# Nanobody variants against Gp69

The target is the protein Gp69, and the sequence used here may be just one domain of it. Its binding site combines a helical face, a short loop and neighboring strands.

Target sequence: MATFAEFCETKPMKDQVLADIEKHAITLCGALYEDLKSNHRRHHSMAINHIDSNTFKGDKEYERAYHIRKIHEIDTTGVNDEFYLESGRKYYKLIHQCTPGGSRSVHAFIDKTNGDVYKPASWKAPAKIVRYNLLDDSSREECLKRADWSGGYLYVC

Starting nanobody (VHH): QVQLVESGGGLVQAGGSLRLSCAASERISNNPIMGWFRQAPGKEREFVAAIRSYGDSTDYADSVKGRFTISRDNNKNTISLQMNSLKPEDTAVYYCAATRRVFRPTSPERYDHWGQGTQVTVSS

Predicted complex (target, then binder):
Amino acid sequence: MATFAEFCETKPMKDQVLADIEKHAITLCGALYEDLKSNHRRHHSMAINHIDSNTFKGDKEYERAYHIRKIHEIDTTGVNDEFYLESGRKYYKLIHQCTPGGSRSVHAFIDKTNGDVYKPASWKAPAKIVRYNLLDDSSREECLKRADWSGGYLYVC
Amino acid sequence: QVQLVESGGGLVQAGGSLRLSCAASERISNNPIMGWFRQAPGKEREFVAAIRSYGDSTDYADSVKGRFTISRDNNKNTISLQMNSLKPEDTAVYYCAATRRVFRPTSPERYDHWGQGTQVTVSS
Repeated sequence: MATFAEFCETKPMKDQVLADIEKHAITLCGALYEDLKSNHRRHHSMAINHIDSNTFKGDKEYERAYHIRKIHEIDTTGVNDEFYLESGRKYYKLIHQCTPGGSRSVHAFIDKTNGDVYKPASWKAPAKIVRYNLLDDSSREECLKRADWSGGYLYVC
Repeated sequence: QVQLVESGGGLVQAGGSLRLSCAASERISNNPIMGWFRQAPGKEREFVAAIRSYGDSTDYADSVKGRFTISRDNNKNTISLQMNSLKPEDTAVYYCAATRRVFRPTSPERYDHWGQGTQVTVSS
């Protein structure tokens, strides 16, 4: 039989590992949300540049003021998108939802036993190749640094 | 499912201070956002402050920024709201709230769990 000590040791270790993975996965959700805010902000900055071009025919000050106001709203209240985890048997699904009640997509899969991060292959399954690991400090820091709401960081070679 | 219980409300003179606490029935680290809302009679519930379990970042309503400080104690499973320089306009029932989603913290409809509320009354 497996010893009582072996059983007790594996169960407490699994619980701690899962808690650490969940904490880091939540941190990744936060990083993605901040990246998305930056993306929306950049969209309005690009619109201002276009309004300032020689080809724009409208009321430049009025149109510019709209985008400046939107940037302020992003900086103070944020965006409507949501990031969260859905817990499955083997993986967390990291979900991006465009608005409350809006369309949902799987951004990443995270293995609940070892912290491996995958891009999705489908709604139900990760791709085969591990991109990052959340329990490895170096890999986790790079993942958070490169976090990209559109998922490009999960495709790099 | 987390249960939330507020304490620390009461009557205070304008210019005074109060500290609210919110105790949680489970680890608060499982909730990426926790916050405080308030509701005065005849008004809609409004955002006061929020704290995130990741990165320790905070958000404040403009009306309380610089006067209120939200904090978290993971060991005691509590969040707190230190309220300084209180004004009669701060009179309200204060509610603790929590969610498992990362989103804009000012939207009360997206918080899944709420406390019962604690009354804060600021007299002139």

Residues are numbered sequentially along each chain, without an antibody numbering scheme. Every structure and binding effect here is computed, not measured. Each variant is built on the current lead, the best design so far, and compared with it.

## CDR3 against the loop and strands

The first change is Arg104→Asn. This CDR3 arginine lies against the target's Val79 and hydrogen-bonds to Asn80 and the backbones of Gly78 and Val79, while its own backbone bonds to Tyr33. In our computational screen, the change is predicted to weaken binding sharply, and it is dropped. No reliable binding pose emerges. Asparagine probably lacks the reach and the array of hydrogen-bond donors that suit arginine to this loop.

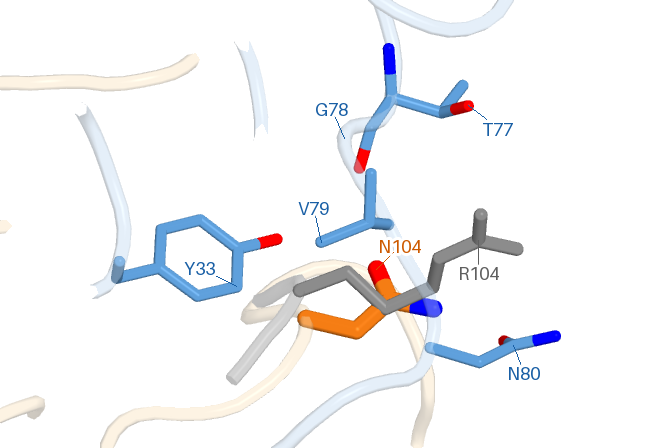
Arg104→Asn overlaid on the earlier pose, with the old side chain gray, the new one orange, and target residues Tyr33 and Thr77 to Asn80 blue. Each close-up shows one of several predicted models, with close polar atoms joined by dashes; the text goes by what most predictions agree on, which may be fewer bonds.

Next comes Thr106→Gly + Arg110→Ser. The binder's Thr106 has no lasting target contact, while Arg110 forms a salt bridge with the target's Glu82 and rests on its Pro100. Assuming the binder acquires both changes, the modelled complex will be much less stable, so the lead stands. The binder's placement becomes uncertain. Less positive charge near Glu82 or a floppier CDR3 could be responsible.

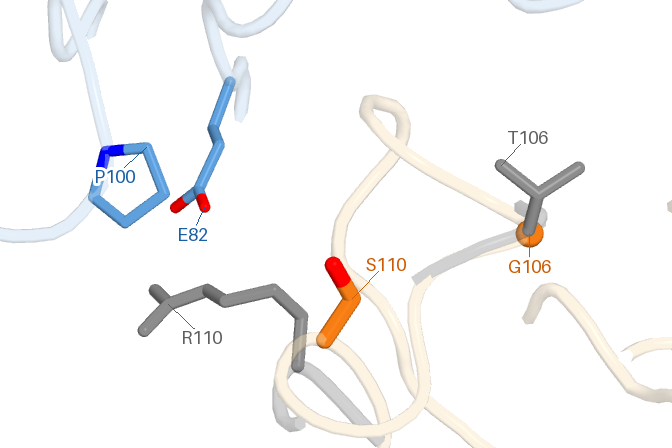
Thr106→Gly + Arg110→Ser overlaid on the earlier pose, with target Glu82 and Pro100.

Phe103→Arg replaces a CDR3 ring that packs against the target's Glu82. The predicted call: much better, making this the current lead. Arginine keeps the packing and adds a salt bridge to Glu82. The gain likely comes from giving that acidic side chain an opposite charge in place of a nonpolar neighbor.

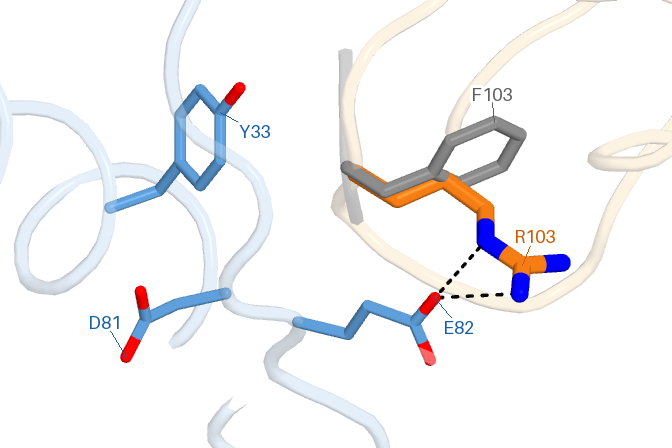
Phe103→Arg beside target Tyr33, Asp81 and Glu82.

## The helical face

Ser29→Phe + Arg100→Leu alters two binder loops. In the current lead, Ser29 of CDR1 grazes the target's Ile26, and Arg100 of CDR3 forms a salt bridge with Glu22. The screen predicts far weaker binding, and neither change is kept. There is no dependable pose to inspect. Leucine cannot pair with Glu22 and phenylalanine may crowd the helix, but this variant cannot separate the two effects.

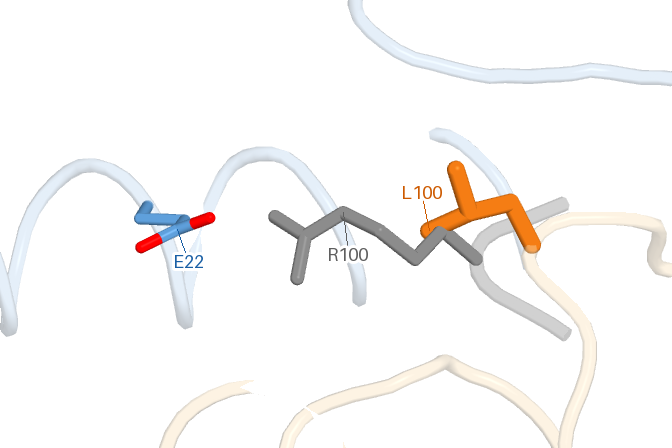
Arg100→Leu overlaid on the earlier pose, near target Glu22.

Tyr54→Ser changes the CDR2 residue that lies over the target's Thr27 and Gly30. With serine here, the complex is expected to be much less stable, so tyrosine stays. The model finds no convincing pose. Glycine leaves a flat patch on a helix that an aromatic ring can cover, and serine is probably too small to do so.

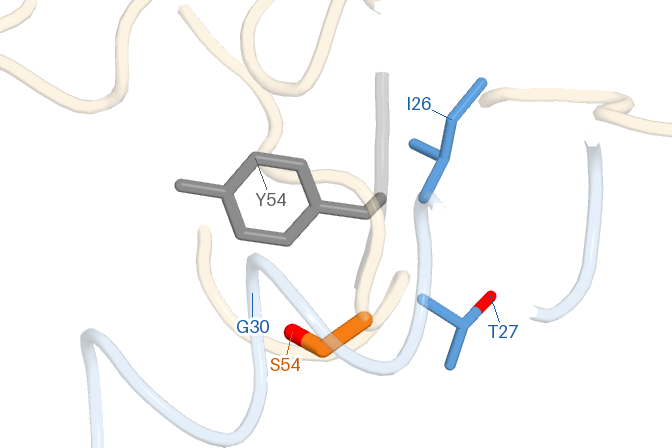
Tyr54→Ser with target Ile26, Thr27 and Gly30.

Tyr54→Arg + Arg100→Ser replaces the same ring over Thr27 and Gly30, along with the binder's partner for the target's Glu22. The computed call: much worse, and the lead is unchanged. Again the pose is unresolved. A flexible, charged arginine may be a poor substitute for the ring, though the change at position 100 could also contribute.

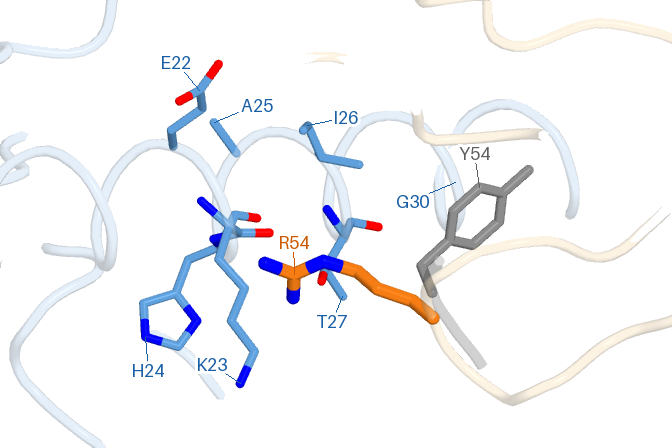
Tyr54→Arg overlaid on the earlier pose, along the target helix from Glu22 to Gly30.

## The rim and center of the interface

Pro105→Ala + Arg110→Tyr changes two CDR3 residues. The binder's Pro105 just brushes the target's Thr77, and Arg110 now rests only on the target's Pro100. In the screen, the pair is predicted to strengthen binding, and it joins the current lead. Neither new residue makes a steady target contact, so the contacts do not explain the gain. Arg110 may have become dispensable once Arg103 was present to pair with Glu82.

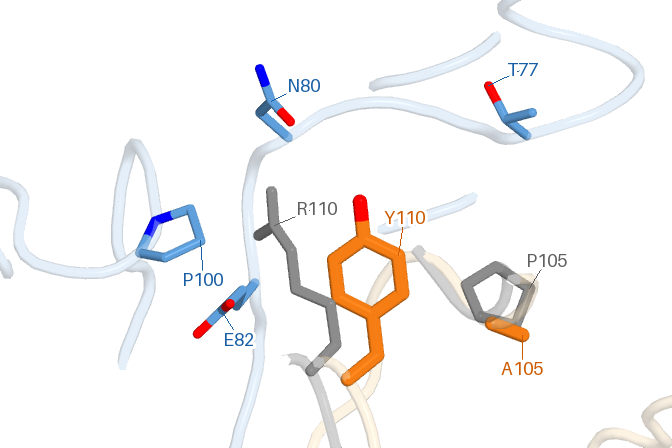
Pro105→Ala + Arg110→Tyr with target Thr77, Asn80, Glu82 and Pro100.

In Ser29→Phe + Asn30→Gly, both original CDR1 residues lightly touch the target's Ile26, and Asn30 also skims Glu22. If the binder takes on this pair, the predicted complex will be far less stable, so it is set aside. No trustworthy pose results. With so little contact to lose, the added bulk or a changed loop shape seems a likelier cause.

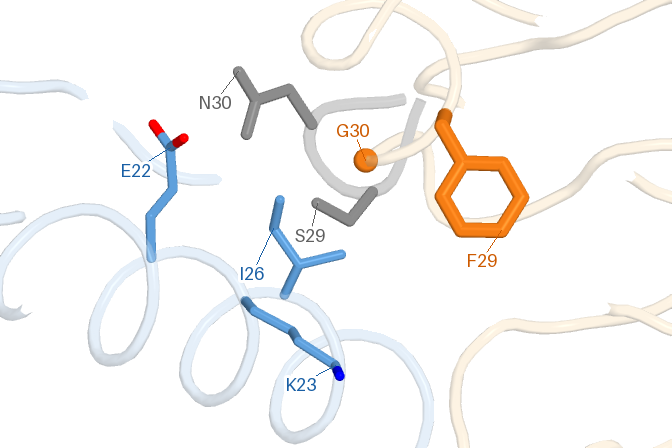
Ser29→Phe + Asn30→Gly near target Glu22, Lys23 and Ile26.

The next variant is Arg52→Ile + Arg104→Tyr. Arg52 of CDR2 makes only glancing contact with the target's Tyr33, whereas Arg104 lies along Thr77 to Val79 and hydrogen-bonds to Gly78, Val79 and Asn80. The predicted call: much worse, and both arginines remain. The binder has no well-defined placement. Tyrosine, like asparagine, probably cannot reproduce the bonds to the loop, although a cost from Ile52 cannot be excluded.

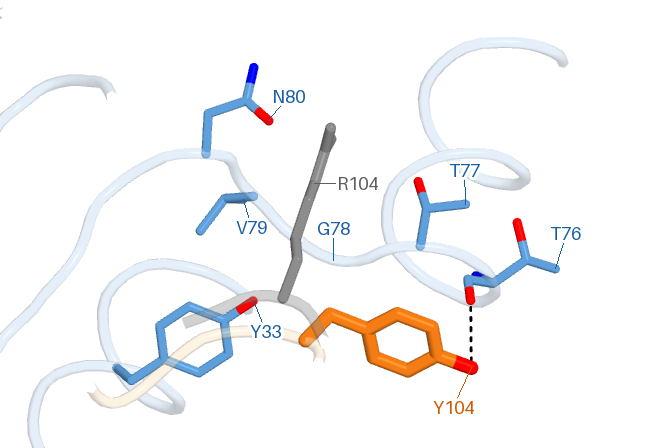
Arg104→Tyr with target Tyr33 and Thr76 to Asn80.

Ser29→Phe is now tested alone, replacing the binder serine that grazes the target's Ile26. The screen predicts a large loss of binding, and serine is retained. No credible pose is found. This change could by itself account for both earlier pairs that contained it, perhaps because the ring does not fit between CDR1 and the helix.

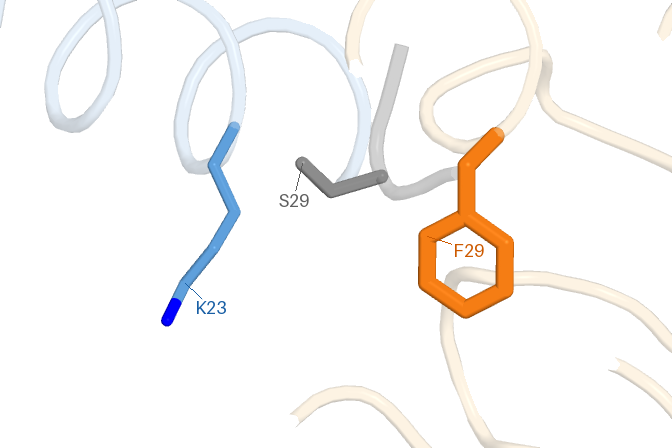
Ser29→Phe overlaid on the earlier pose, beside target Lys23.

Asn30→Ser + Arg103→Phe changes the binder's light contact with the target's Glu22 and Ile26, and the arginine that packs and pairs with Glu82. Given both changes, the modelled complex will be much less stable, and the lead holds. The pose is uncertain. Losing the salt bridge is the likely cause, since the reverse change alone was strongly favored, but Ser30 may share the blame.

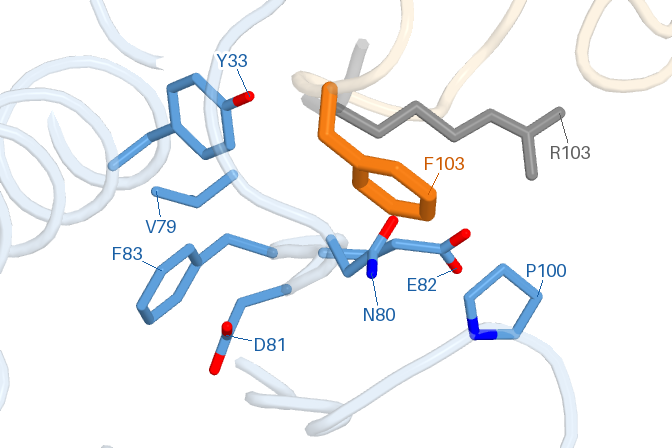
Arg103→Phe overlaid on the earlier pose, with target Tyr33, Val79 to Phe83, and Pro100.

## Around Glu22, Tyr33 and Glu82

Asn30→Leu replaces the CDR1 asparagine that skims the target's Glu22 and Ile26. The computed call: no real difference, so it is not adopted. Leucine packs against Glu22, apparently too small a gain in contact to matter alone.

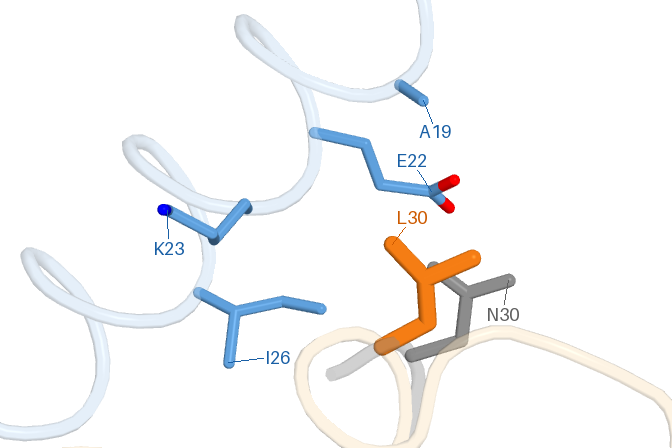
Asn30→Leu with target Ala19, Glu22, Lys23 and Ile26.

In Arg52→Gly + Arg101→Lys, the binder's Arg52 is a marginal neighbor of the target's Tyr33. Its Arg101 forms a salt bridge with Glu82, packs against Tyr84 and hydrogen-bonds to Gln97. Our screen predicts much weaker binding, and the pair is discarded. No reliable pose remains. Lysine keeps the charge but may be unable to serve three partners as arginine's flat, branched tip does. However, both variants that replace Arg52 fare poorly, so that residue may matter more than its contacts suggest.

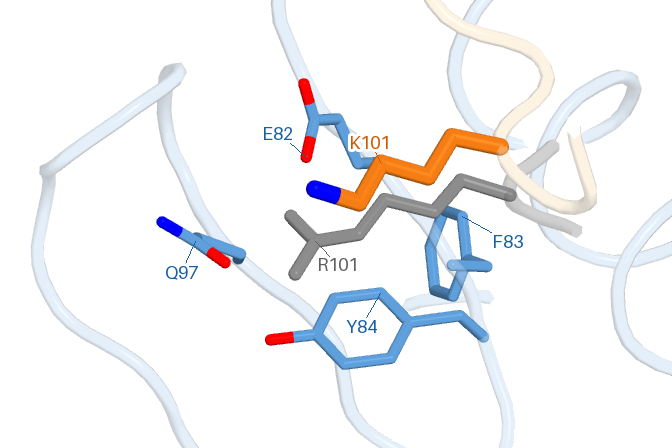
Arg101→Lys overlaid on the earlier pose, with target Glu82, Phe83, Tyr84 and Gln97.

Asn30→Leu + Gly55→Asn again replaces the asparagine near the target's Glu22 and Ile26, together with a CDR2 glycine that has no persistent target contact. Assuming the binder acquires both, the complex is predicted to be more stable, and this becomes the current lead. Leu30 now packs against Glu22, Lys23 and Ile26, while Asn55 brushes the target's Glu34. Since leucine alone made little difference, Asn55 appears to contribute, either by itself or by helping seat the leucine.

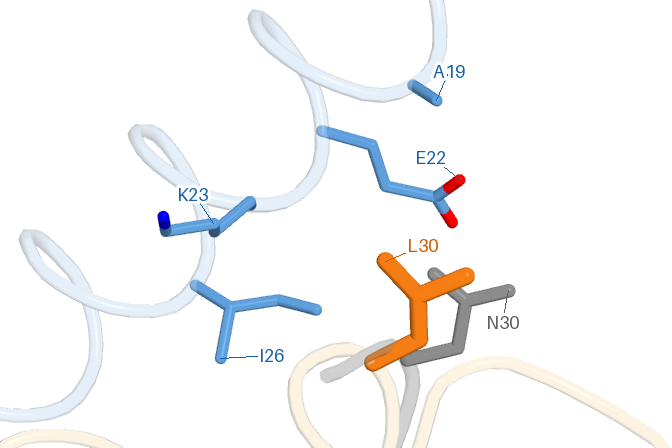
Asn30→Leu, from the variant paired with Gly55→Asn, beside target Ala19, Glu22, Lys23 and Ile26.

Leu30→Tyr + Arg100→Lys replaces the binder leucine lying on the target's Glu22, Lys23 and Ile26, and the arginine paired with Glu22. The predicted call: about the same, so the lead is kept. Tyr30 packs against Ala19 and Glu22, while Lys100 loses the salt bridge and only grazes Tyr84. That bridge seems dispensable here, unless tyrosine compensates for it.

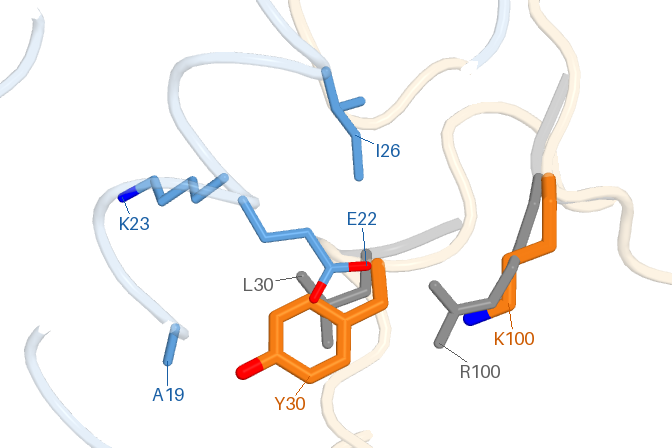
Leu30→Tyr + Arg100→Lys with target Ala19, Glu22, Lys23 and Ile26.

## The interface as a whole

The best design carries Asn30→Leu + Gly55→Asn + Phe103→Arg + Pro105→Ala + Arg110→Tyr. Its interface is modelled with confidence, and its predicted binding is far better than that of the starting nanobody.

Final sequence: QVQLVESGGGLVQAGGSLRLSCAASERISLNPIMGWFRQAPGKEREFVAAIRSYNDSTDYADSVKGRFTISRDNNKNTISLQMNSLKPEDTAVYYCAATRRVRRATSPEYYDHWGQGTQVTVSS

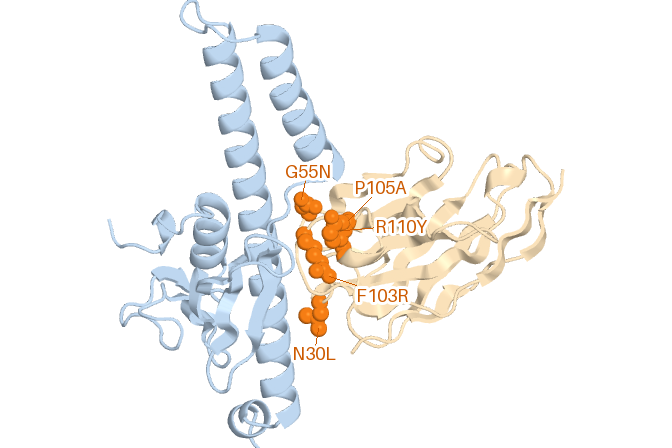
The final complex, with the target pale blue, the binder pale orange, and side chains that differ from the start as orange spheres.

The predictions favor a binder anchored by CDR3, with Arg101 and Arg103 pairing with the target's Glu82 and Arg104 hydrogen-bonding to the Gly78 to Asn80 loop. Between them, the binder's untested Val102 supplies a compact nonpolar side chain against Cys29, Gly30, Tyr33 and Phe83, plus a backbone hydrogen bond to Phe83.

Along the helix, they favor the binder's aromatic Tyr54 over the target's Gly30, and a small Ser29 against Lys23. Binder position 30 accepts leucine or tyrosine, and position 100 accepts arginine or, alongside Tyr30, lysine. The binder's Pro32 on Ile26, and its Arg27 on Ala19 and Asp20, add contacts that no variant probes.

The changes to avoid on these predictions are a bulky ring at binder position 29, a small residue at 54, and loss of arginine at 103 or 104. Arg52 and Arg101 are also best kept, though that evidence comes only from paired changes.